The target is the regulatory protein of the superoxide response regulon (SoxS) from Enterobacterales, a DNA-binding transcription activator. The sequence used here may be only one domain of it. The binder is an antibody Fv, a heavy and a light variable domain. Every structure and every outcome below is a computational prediction; nothing has been measured at the bench.

Target sequence: MAHQEIIATLIQWIDEHIDQPLNIDMVAKKSGYSKWYLQRMFRSVTRQALGEYIRLRRLALAAEALRTTQKPIFDIAMDHGYISQQTFSRVFRREYARTPTDYRQHV

Starting design, heavy then light chain: VH: EVQLQQSGAELVKPGASVKLSCTASGFRLRDYVIHWVKQRPEQGLEWIGRILTMAQFARYDPKFQGKATITADTSSNSAYLQVSSLTSEDTAVYYCARSWSQSSRLDYWGQGTSVTVSS VL: DIQMTQTTSSLSASLGDRVTISCRASQDISNKLNWYQQKPDGTVKLLIYYASSLQSGVPSRFSGSGSGTDYSLTISNLEQEDVATYFCQQYKSVVVTFGGGTKLEIK

This is the structural model for those sequences.
């Protein structure tokens, strides 16, 4: 199977499970590849580290929910797999330079 | 705001190729999947395929394999559909649409591009 | 591939009516079904996803139901703006297919 197709299939699986706690060990177990080999292959295809993909993908999905829904920030954090709103807000501010509330208002 | 802006109408001759564009604004193309959908005059919607832009991996309905080519350019935030060896059966409106994943929940659609194949 | 059938191609109803549009899959699609509205000007909009979930910004008079192979879109309290063609779409298969459409007109 071509590496692009393997990684595309894996990305589909990640996106379907991004609303749960998800880490590289779980992704490697699902893929059947070693953690090291999988991370290498993922970076080769996407030019992005797998762990960074998962983190930023959750954040992008949450940012979209902030822009397109009226859901409470707590609910958005839970929907996108964050353990707490505090963690979500910290990560979001680091990447978007704004709190989730400010981001929603400045859409 | 989220928008998909498609290129203008095309009048093309049989046997030629056409390349249609779909430019995203309000979101990064890299974060989404772009689908292409064909609608012949007074007909229903027909899925052509999709591209996961992050992996540069396109998947097609077998009916369009070899006929359609889907590509994406993240630097211009644009996706493209090329249709080759045009015939009258290719006269249609072509839509691009996005989904979060390959699950095909197509939450935003472009305005469509009309292609007319005429001798 | 999975064939989607909308046996009613055209439907005429009065303002305020309740309208039900049917869609049948050639095999079980496990609720992996979406509904779209295409206005006469060609504009396409997602209404319902995952058989029964209402898309953000869609009026609550739209609802979806069904399971297995049989699915329905219901429009309660029909309004003039609901004049459109309605398409179902499955994504159980990697090859996406649409129903043939049901054109709704106001008497």
């Amino acid at each position: 199977m071509a590496h692009q197709e393997i990684i595309a299939t894996l990305i589909q699986w990640i996106d379907e499970h991004i609303d749960q706690p998800l880490n590289i060990d779980m992704v490697a177990k699902k893929s059947g590849y070693s953690k090291w080999y999988l991370q290498r292959m993922f970076r080769s295809v996407t030019r992005q580290a797998l762990g960074e993909y998962i983190r930023l993908r959750r954040l992008a999905l949450a940012a979209e929910a902030l822009r397109t829904t009226q859901k409470p920030i707590f609910d958005i954090a839970m929907d996108h797999g964050y353990i707490s709103q505090q963690t979500f807000s910290r990560v979001f501010r680091r990447e978007y330079a704004r709190t989730p509330t400010d981001y929603r208002q400045h859409v | 705001e989220v928008q998909l802006q498609q290129s203008g109408a095309e009048l093309v001759k049989p046997g030629a190729s056409v390349k249609l564009s779909c430019t995203a604004s309000g979101f990064r193309l890299r974060d989404y999947v772009i689908h292409w959908v064909k609608q012949r005059p007074e007909q229903g919607l027909e899925w052509i395929g999709r591209i996961l832009t992050m992996a540069q991996f396109a998947r097609y309905d077998p009916k369009f394999q070899g006929k359609a080519t889907i590509t994406a350019d993240t630097s211009s935030n644009s996706a493209y559909l090329q249709v080759s060896s045009l015939t009258s059966e290719d006269t249609a409106v072509y839509y691009c649409a996005r989904s979060w994943s390959q699950s095909s929940r197509l939450d935003y659609w472009g305005q469509g591009t009309s292609v007319t194949v005429s001798s | 591939d999975i064939q989607m059938t909308q046996t009613t191609s055209s439907l005429s109803a009065s303002l305020g009516d309740r309208v039900t549009i049917s869609c049948r899959a050639s095999q079980d699609i496990s609720n992996k079904l979406n509904w779209y509205q295409q206005k006469p000007d060609g504009t396409v909009k997602l209404l319902i996803y995952y058989a029964s979930s209402l898309q953000s910004g869609v009026p609550s008079r739209f609802s979806g139901s069904g399971s297995g192979t049989d699915y329905s879109l219901t429009i309660s309290n029909l309004e003039q703006e609901d004049v459109a063609t309605y398409f179902c779409q499955q994504y159980k298969s990697v090859v996406v297919t649409f129903g043939g459409g049901t054109k709704l007109e106001i008497k």

Residues are numbered sequentially along each chain as shown.

The site is mostly helical. One patch is formed by the target's Q4, E5, A8, I11 and Q12, a second by T46, Q48 and Y53, and a third by R57, A60, L61 and E64. In the starting model, heavy L52, A55 and F57 pack around A8, and heavy M54 covers T46, Q48 and Y53. Heavy W100 packs on R57 and L61, while heavy Y32 and R98 reach E64. Heavy D107 sits close to E64 with the same negative charge. The light chain contributes little beyond S56, which hydrogen-bonds to the backbone of T68. This design is the first parent.

## Round 1: heavy L52I and A55S, light S56H

Three substitutions come together. In the parent, heavy L52 packs on the target's A8 and I11, heavy A55 packs on A8 and bonds to Q4 through its backbone, and light S56 bonds to the backbone of T68. The triple variant ranks far worse by the model, and the parent stays. None of the new side chains is placed reliably, so the loss cannot be assigned to any one of them.

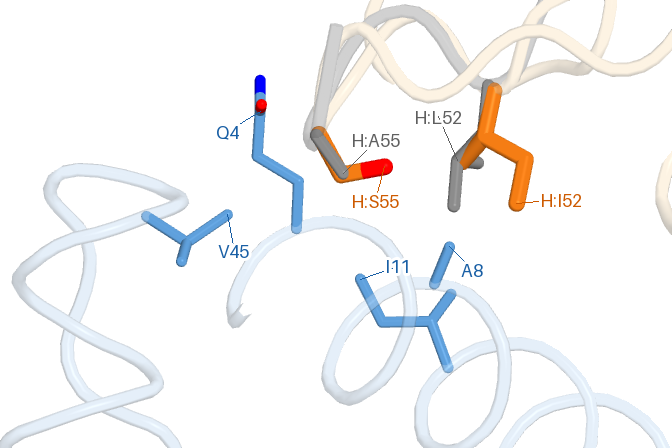
Heavy A55S and L52I laid onto the parent's pose, with old side chains gray, new ones orange and the target's Q4, A8, I11 and V45 blue. Throughout, dashed lines are the polar contacts of just the one model drawn; the text follows the consensus of the predictions, so the two can differ.

## Round 2: heavy Y32L

Heavy Y32 hydrogen-bonds to the target's E64. Its replacement by leucine is a poorer predicted binder, so Y32 is kept. L32 makes no lasting contact, and the whole pose shifts: heavy R28 and D31 pick up Y96, and D31 also packs on A60, while L52 loses A8 and M54 loses T46 and Q48. A likely reason is that leucine, being nonpolar, cannot replace the bond to E64.

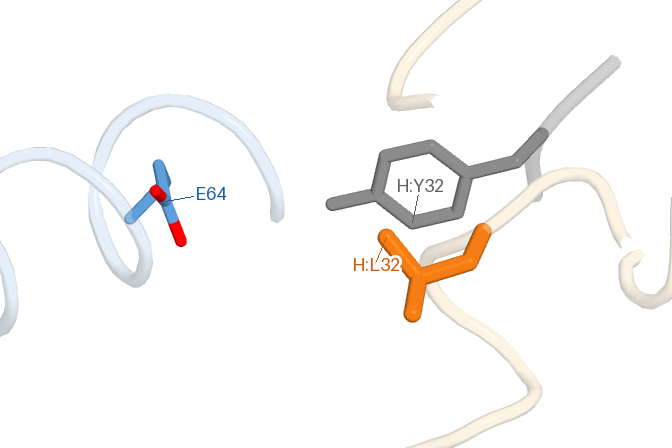
Heavy Y32L beside the target's E64.

## Round 3: heavy L52F

This substitution tests L52 alone, where leucine packs on the target's A8 and I11. Computed binding goes down sharply with phenylalanine, and the parent is unchanged. The model gives no dependable position for F52. The larger aromatic ring probably does not fit the space that leucine fills.

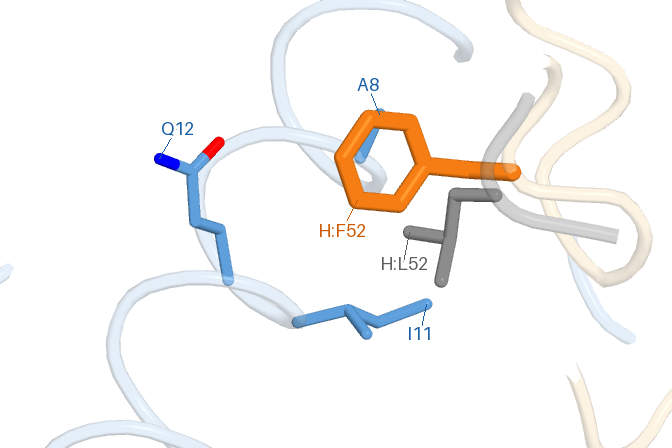
Heavy L52F near the target's A8, I11 and Q12.

## Round 4: heavy D31T, F57N and R98I

In the parent, heavy D31 bonds to the target's R57 through its backbone, F57 packs on Q4, E5 and A8, and R98 forms a salt bridge with E64. With all three replaced, the design is much less likely to bind, by the model, and none is carried forward. The new contacts cannot be read with confidence. The set removes a large aromatic and a positive charge at once, which may both matter, but the round does not separate them.

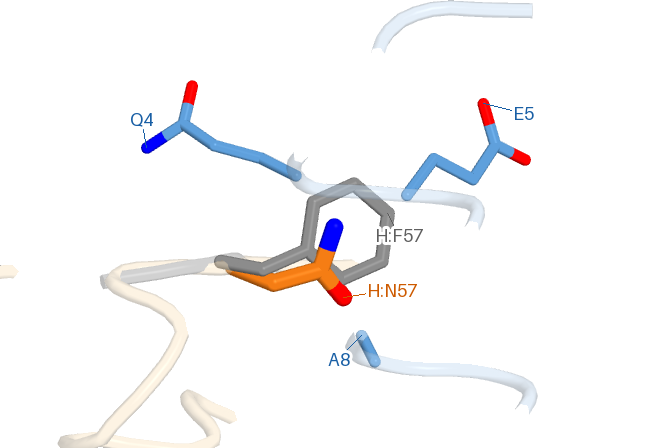
Heavy F57N laid onto the parent's pose, with the target's Q4, E5 and A8.

## Round 5: heavy R30D and L52I, light S56K

Heavy R30 only grazes the target's T46 and Q48; L52 and light S56 hold their contacts with A8 and I11 and with the T68 backbone. The combination ranks worse, though not drastically so, and the parent stands. The placement of the new residues is uncertain, and the contacts do not show which substitution is responsible.

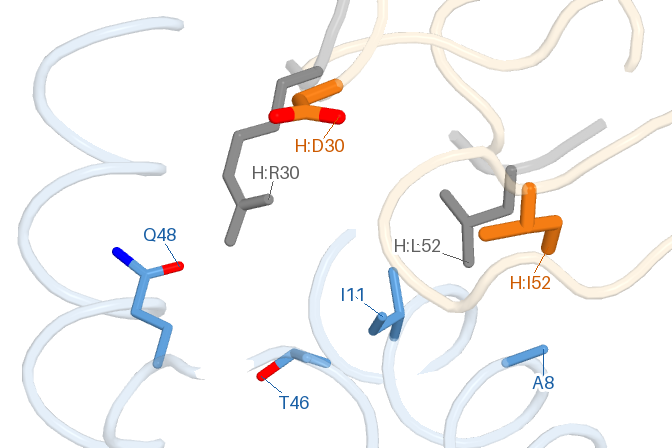
Heavy L52I and R30D with the target's A8, I11, T46 and Q48.

## Round 6: heavy A55S

Here A55, which packs on the target's A8 and bonds to Q4 through its backbone, is changed by itself. The serine variant is a poorer predicted binder, and alanine remains. S55 has no trustworthy placement. Serine is only slightly larger, so its added polarity beside A8 is the likelier cost.

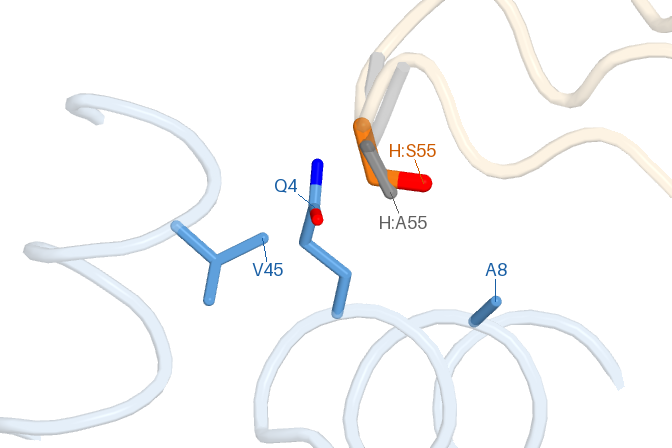
Heavy A55S laid onto the parent's pose, with the target's Q4, A8 and V45.

## Round 7: heavy R30N, L52Y and M54Y

This round puts asparagine in place of R30, which has only slight contact with the target, and tyrosine in place of both L52 (on A8 and I11) and M54 (on T46, Q48 and Y53). Computed binding falls steeply, so all three are dropped. The model cannot settle the new side chains. Two bulky aromatics where flexible aliphatic chains packed may be too much, though the share of each is unknown.

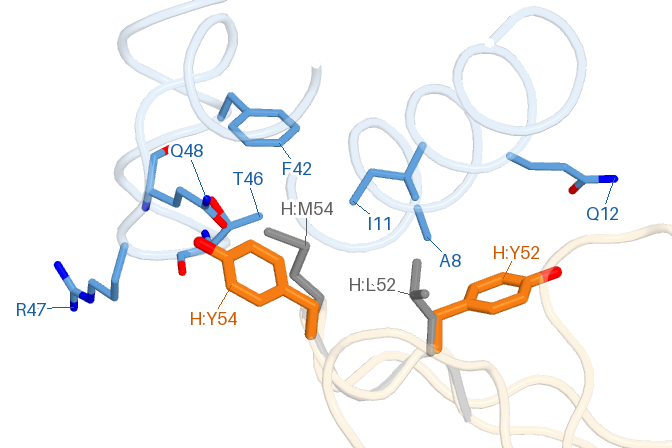
Heavy M54Y and L52Y laid onto the parent's pose, with the target's A8, I11, Q12, F42, T46, R47 and Q48.

## Round 8: heavy D31T, A55F and R98Y

D31 offers its backbone bond to the target's R57, A55 lies against A8, and R98 pairs with E64. Replacing them together gives a far poorer predicted binder, and the parent is retained. No new contact is modelled reliably. Phenylalanine is much larger than alanine, a plausible source of strain at position 55, but its two companions blur the reading.

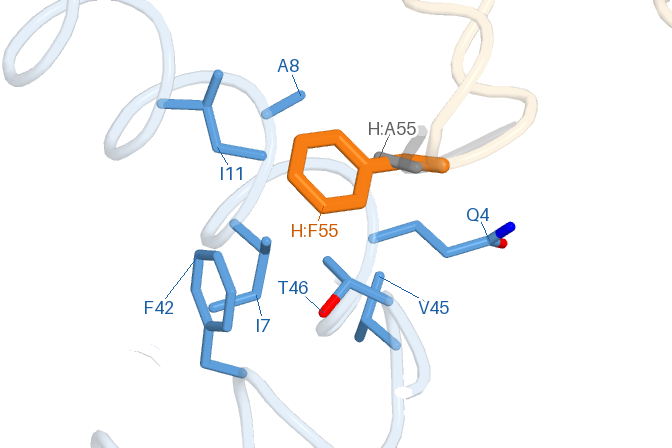
Heavy A55F laid onto the parent's pose, with the target's Q4, I7, A8, I11, F42, V45 and T46.

## Round 9: heavy L52Y

Tyrosine now replaces L52 alone, again at the contact with the target's A8 and I11. By the model this variant is much less likely to bind, and leucine stays. Y52 finds no convincing placement. As with phenylalanine, the size of the ring is the probable problem.

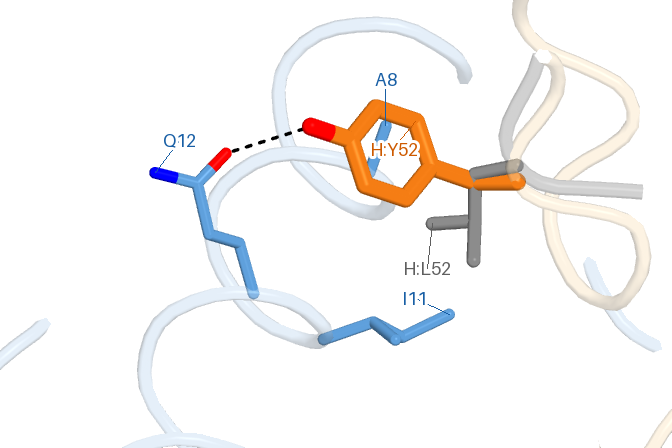
Heavy L52Y near the target's A8, I11 and Q12.

## Round 10: heavy R98N

Heavy R98 forms a salt bridge with the target's E64; asparagine is shorter and uncharged. Computed binding stays about level, and without a gain the parent is kept. N98 makes no stable contact and the pose shifts. R28 gains the backbone of E95 and packs on Y96, and D31 packs on A60, while L52 loses A8 and M54 loses T46 and Q48. The new contacts may offset the lost ones.

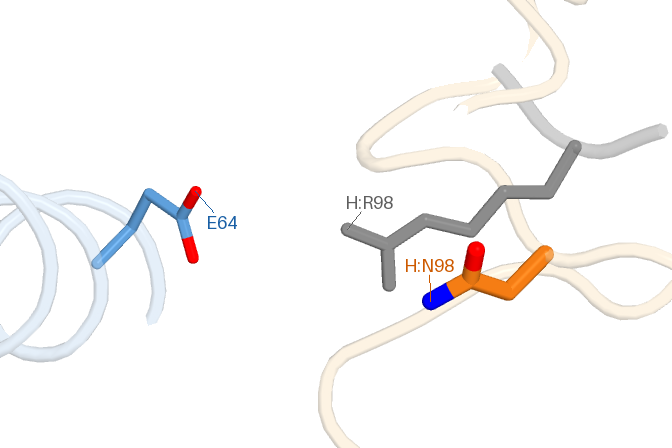
Heavy R98N beside the target's E64.

## Round 11: heavy R98L

The same arginine, paired with the target's E64, is now replaced by leucine. This variant ranks worse, and R98 remains. L98 is not placed with confidence. Since asparagine held level here, the trouble may lie less in losing the charge than in setting a nonpolar side chain near an acidic residue.

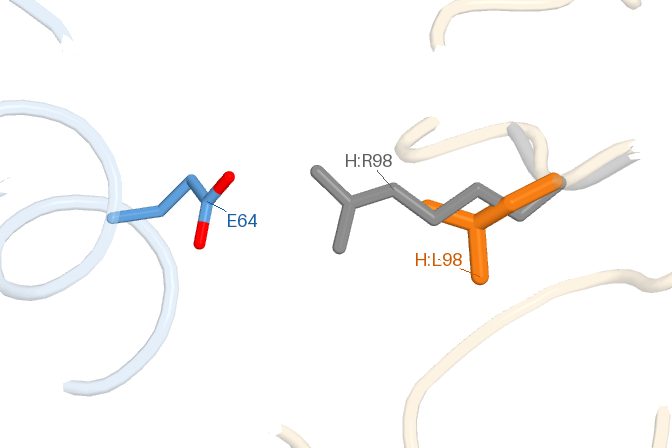
Heavy R98L laid onto the parent's pose, with the target's E64.

## Round 12: heavy D31L, L52M and R59L

Heavy D31 bonds to the target's R57 by its backbone, L52 packs on A8 and I11, and R59 lightly touches E5. The triple substitution sends computed binding down by a wide margin, and none of it is adopted. The new residues have no clear pose. Losing a positive charge near E5 may contribute, but the round isolates nothing.

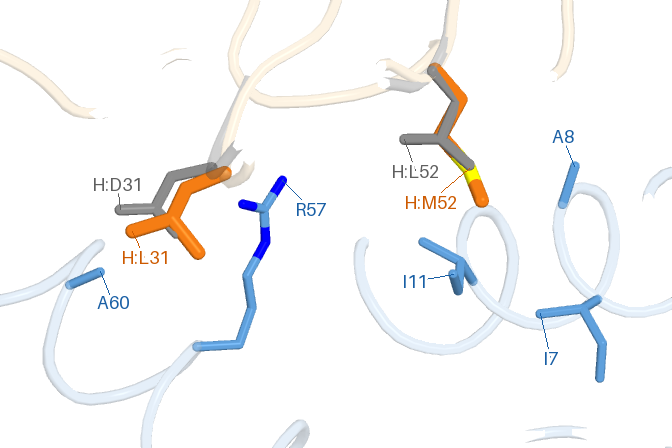
Heavy L52M and D31L laid onto the parent's pose, with the target's I7, A8, I11, R57 and A60.

## Round 13: heavy M54Y, F57S and Q102N

M54 packs on the target's T46, Q48 and Y53, F57 on Q4, E5 and A8, and Q102 hydrogen-bonds to Q12. Changed together, they yield a much poorer predicted binder, and the parent carries on. The model offers no firm contacts for the replacements. Serine is too small to fill the space of F57, one possible factor among three.

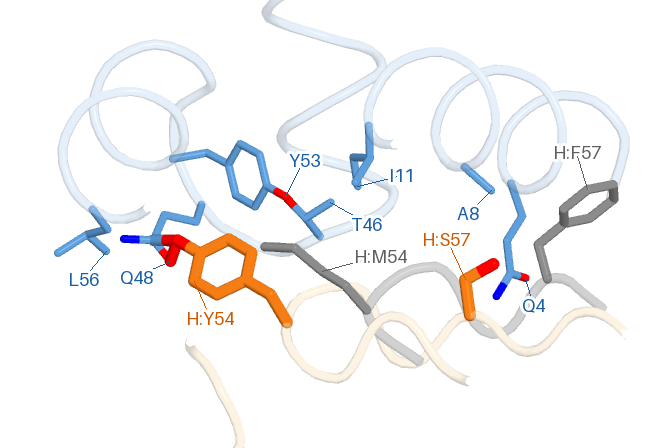
Heavy M54Y and F57S with the target's Q4, A8, I11, T46, Q48, Y53 and L56.

## Round 14: heavy M54I

Methionine 54, over the target's T46, Q48 and Y53, becomes isoleucine, also nonpolar but shorter. The variant ranks far better by the model and becomes the new parent. I54 still packs on T46 and Y53 but gives up Q48, and light S56 loses its bond to the T68 backbone. A more compact side chain may suit this patch, yet the listed contacts do not explain so large a gain.

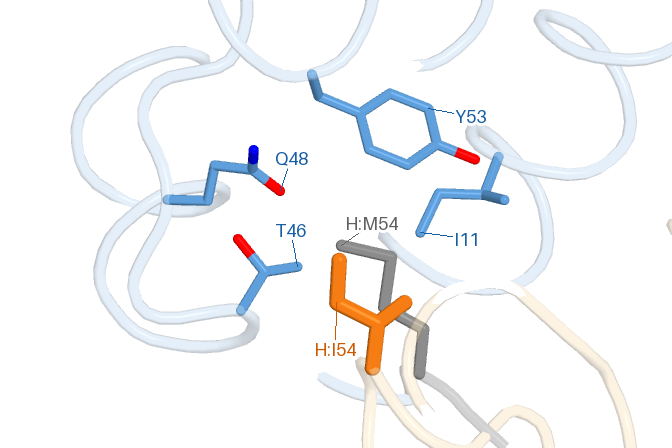
Heavy M54I with the target's I11, T46, Q48 and Y53.

## Round 15: heavy A55V and Q102I, light V94N

In the I54 parent, A55 lightly touches the target's Q4 and V45, Q102 hydrogen-bonds to the backbone of A8 and packs on Q12, and light V94 has no steady contact. With all three changed, the design is far less likely to bind, by the model, and the parent holds. V55 packs on V45 and bonds to Q4 through its backbone, but Q56 loses its own backbone bond to Q4. I102 keeps only its packing on Q12, and N94 touches nothing. Isoleucine's side chain cannot hydrogen-bond, which may account for part of the loss.

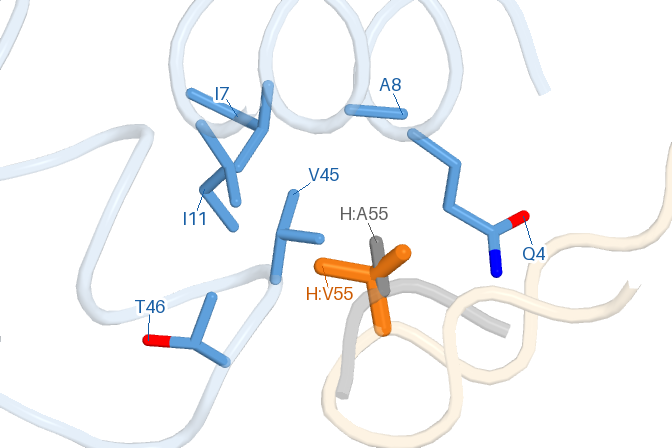
Heavy A55V with the target's Q4, I7, A8, I11, V45 and T46.

## Round 16: heavy R30N

R30, which barely meets the target's T46 and Q48, is replaced alone. Predicted binding is essentially unchanged, and arginine is retained. N30 makes no steady contact. So little was touched before that there was probably little to lose.

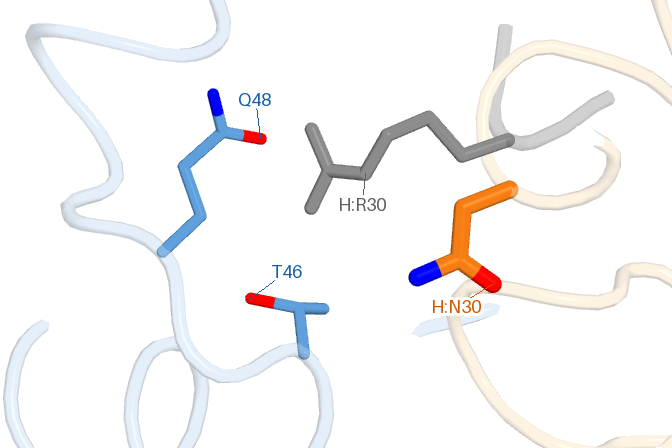
Heavy R30N near the target's T46 and Q48.

## Round 17: heavy Q56N and S103R, light V94N

Heavy Q56 bonds to the target's Q4 through its backbone; heavy S103 and light V94 have no steady contact. Together the substitutions make a better predicted binder, and all three join I54 in the new parent. R103 packs on Q12 and forms a salt bridge with E16, N94 brushes Q12, and N56 keeps only a faint touch on Q4. The opposite charges of R103 and E16 are the likeliest source of the gain, though the three were not tested apart.

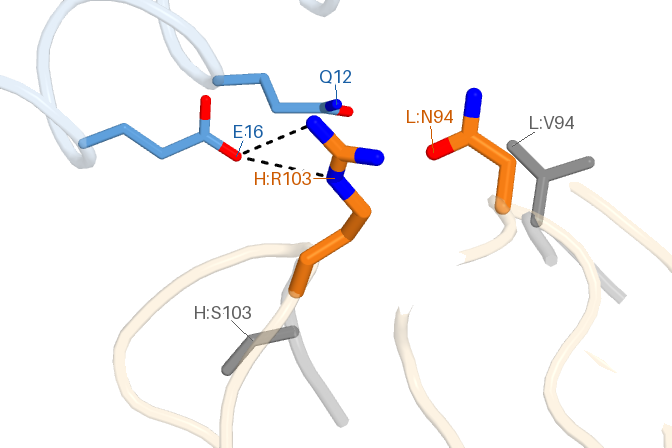
Heavy S103R and light V94N with the target's Q12 and E16.

## Round 18: heavy S101K

Heavy S101 packs on the target's D15, and lysine brings a positive charge to that acidic residue. The model ranks the variant level with the parent, so serine stays. K101 keeps the packing and adds a hydrogen bond to the backbone of D15. The contacts do not explain why this extra bond brings no gain.

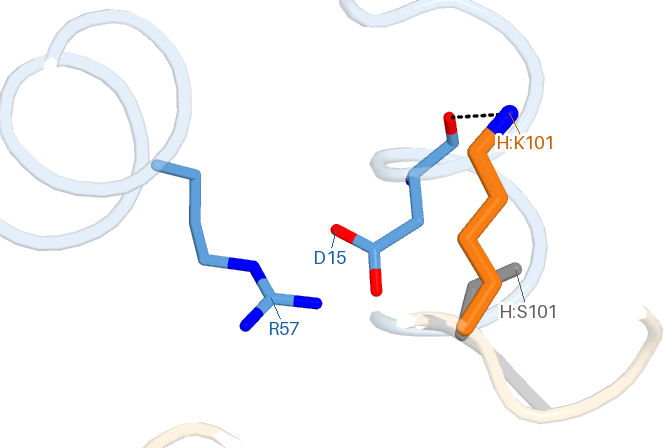
Heavy S101K with the target's D15 and R57.

## What this target wants from a binder

The best design overall is the parent from round 17, carrying heavy M54I, Q56N and S103R and light V94N. It ranks far better than the starting design by computation.

Final design, heavy then light chain: VH: EVQLQQSGAELVKPGASVKLSCTASGFRLRDYVIHWVKQRPEQGLEWIGRILTIANFARYDPKFQGKATITADTSSNSAYLQVSSLTSEDTAVYYCARSWSQRSRLDYWGQGTSVTVSS VL: DIQMTQTTSSLSASLGDRVTISCRASQDISNKLNWYQQKPDGTVKLLIYYASSLQSGVPSRFSGSGSGTDYSLTISNLEQEDVATYFCQQYKSNVVTFGGGTKLEIK

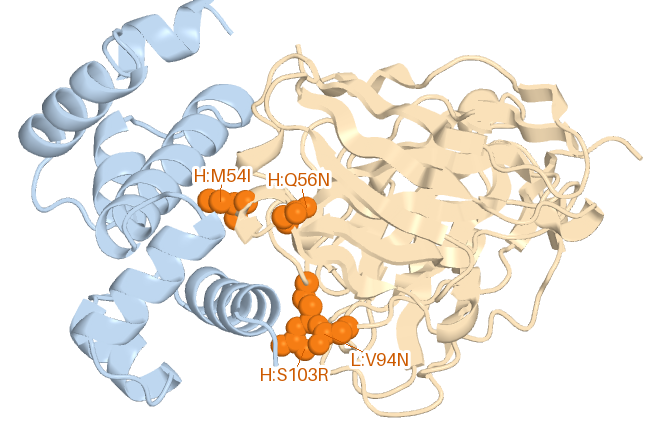
The whole final complex, target pale blue and binder pale orange, with the side chains that differ from the start as orange spheres.

The predictions favor a heavy chain that packs small and medium nonpolar groups into the groove around the target's A8 and I11. Leucine is preferred at 52: phenylalanine and tyrosine each fail there alone, while isoleucine and methionine were tried only in company. Position 55 favors alanine. Serine alone lowers the ranking, and the larger valine and phenylalanine appear only in losing combinations. At 54, against T46 and Y53, isoleucine is clearly favored over methionine, and tyrosine loses in both of its combinations. F57 is best kept as a large aromatic over Q4, E5 and A8, although asparagine and serine were never tested there singly.

Around the edge, polarity and charge matter more. Arginine at 103 is favored opposite E16, with the reservation that it arrived with two other changes. Glutamine at 102 serves Q12 and the backbone of A8, and both combinations that replace it lose. Near E64, tyrosine at 32 is preferred to leucine, and position 98 accepts asparagine but not leucine. W100, which packs on R57, A60 and L61, was never varied and is best left alone.

Positions 30 and 101 look tolerant, since asparagine and lysine there change little. The light chain matters less: the bond from S56 to T68 disappears in the very round with the largest gain. What the predictions advise against is bulky rings at 52, polar groups at 55 and nonpolar side chains facing E64.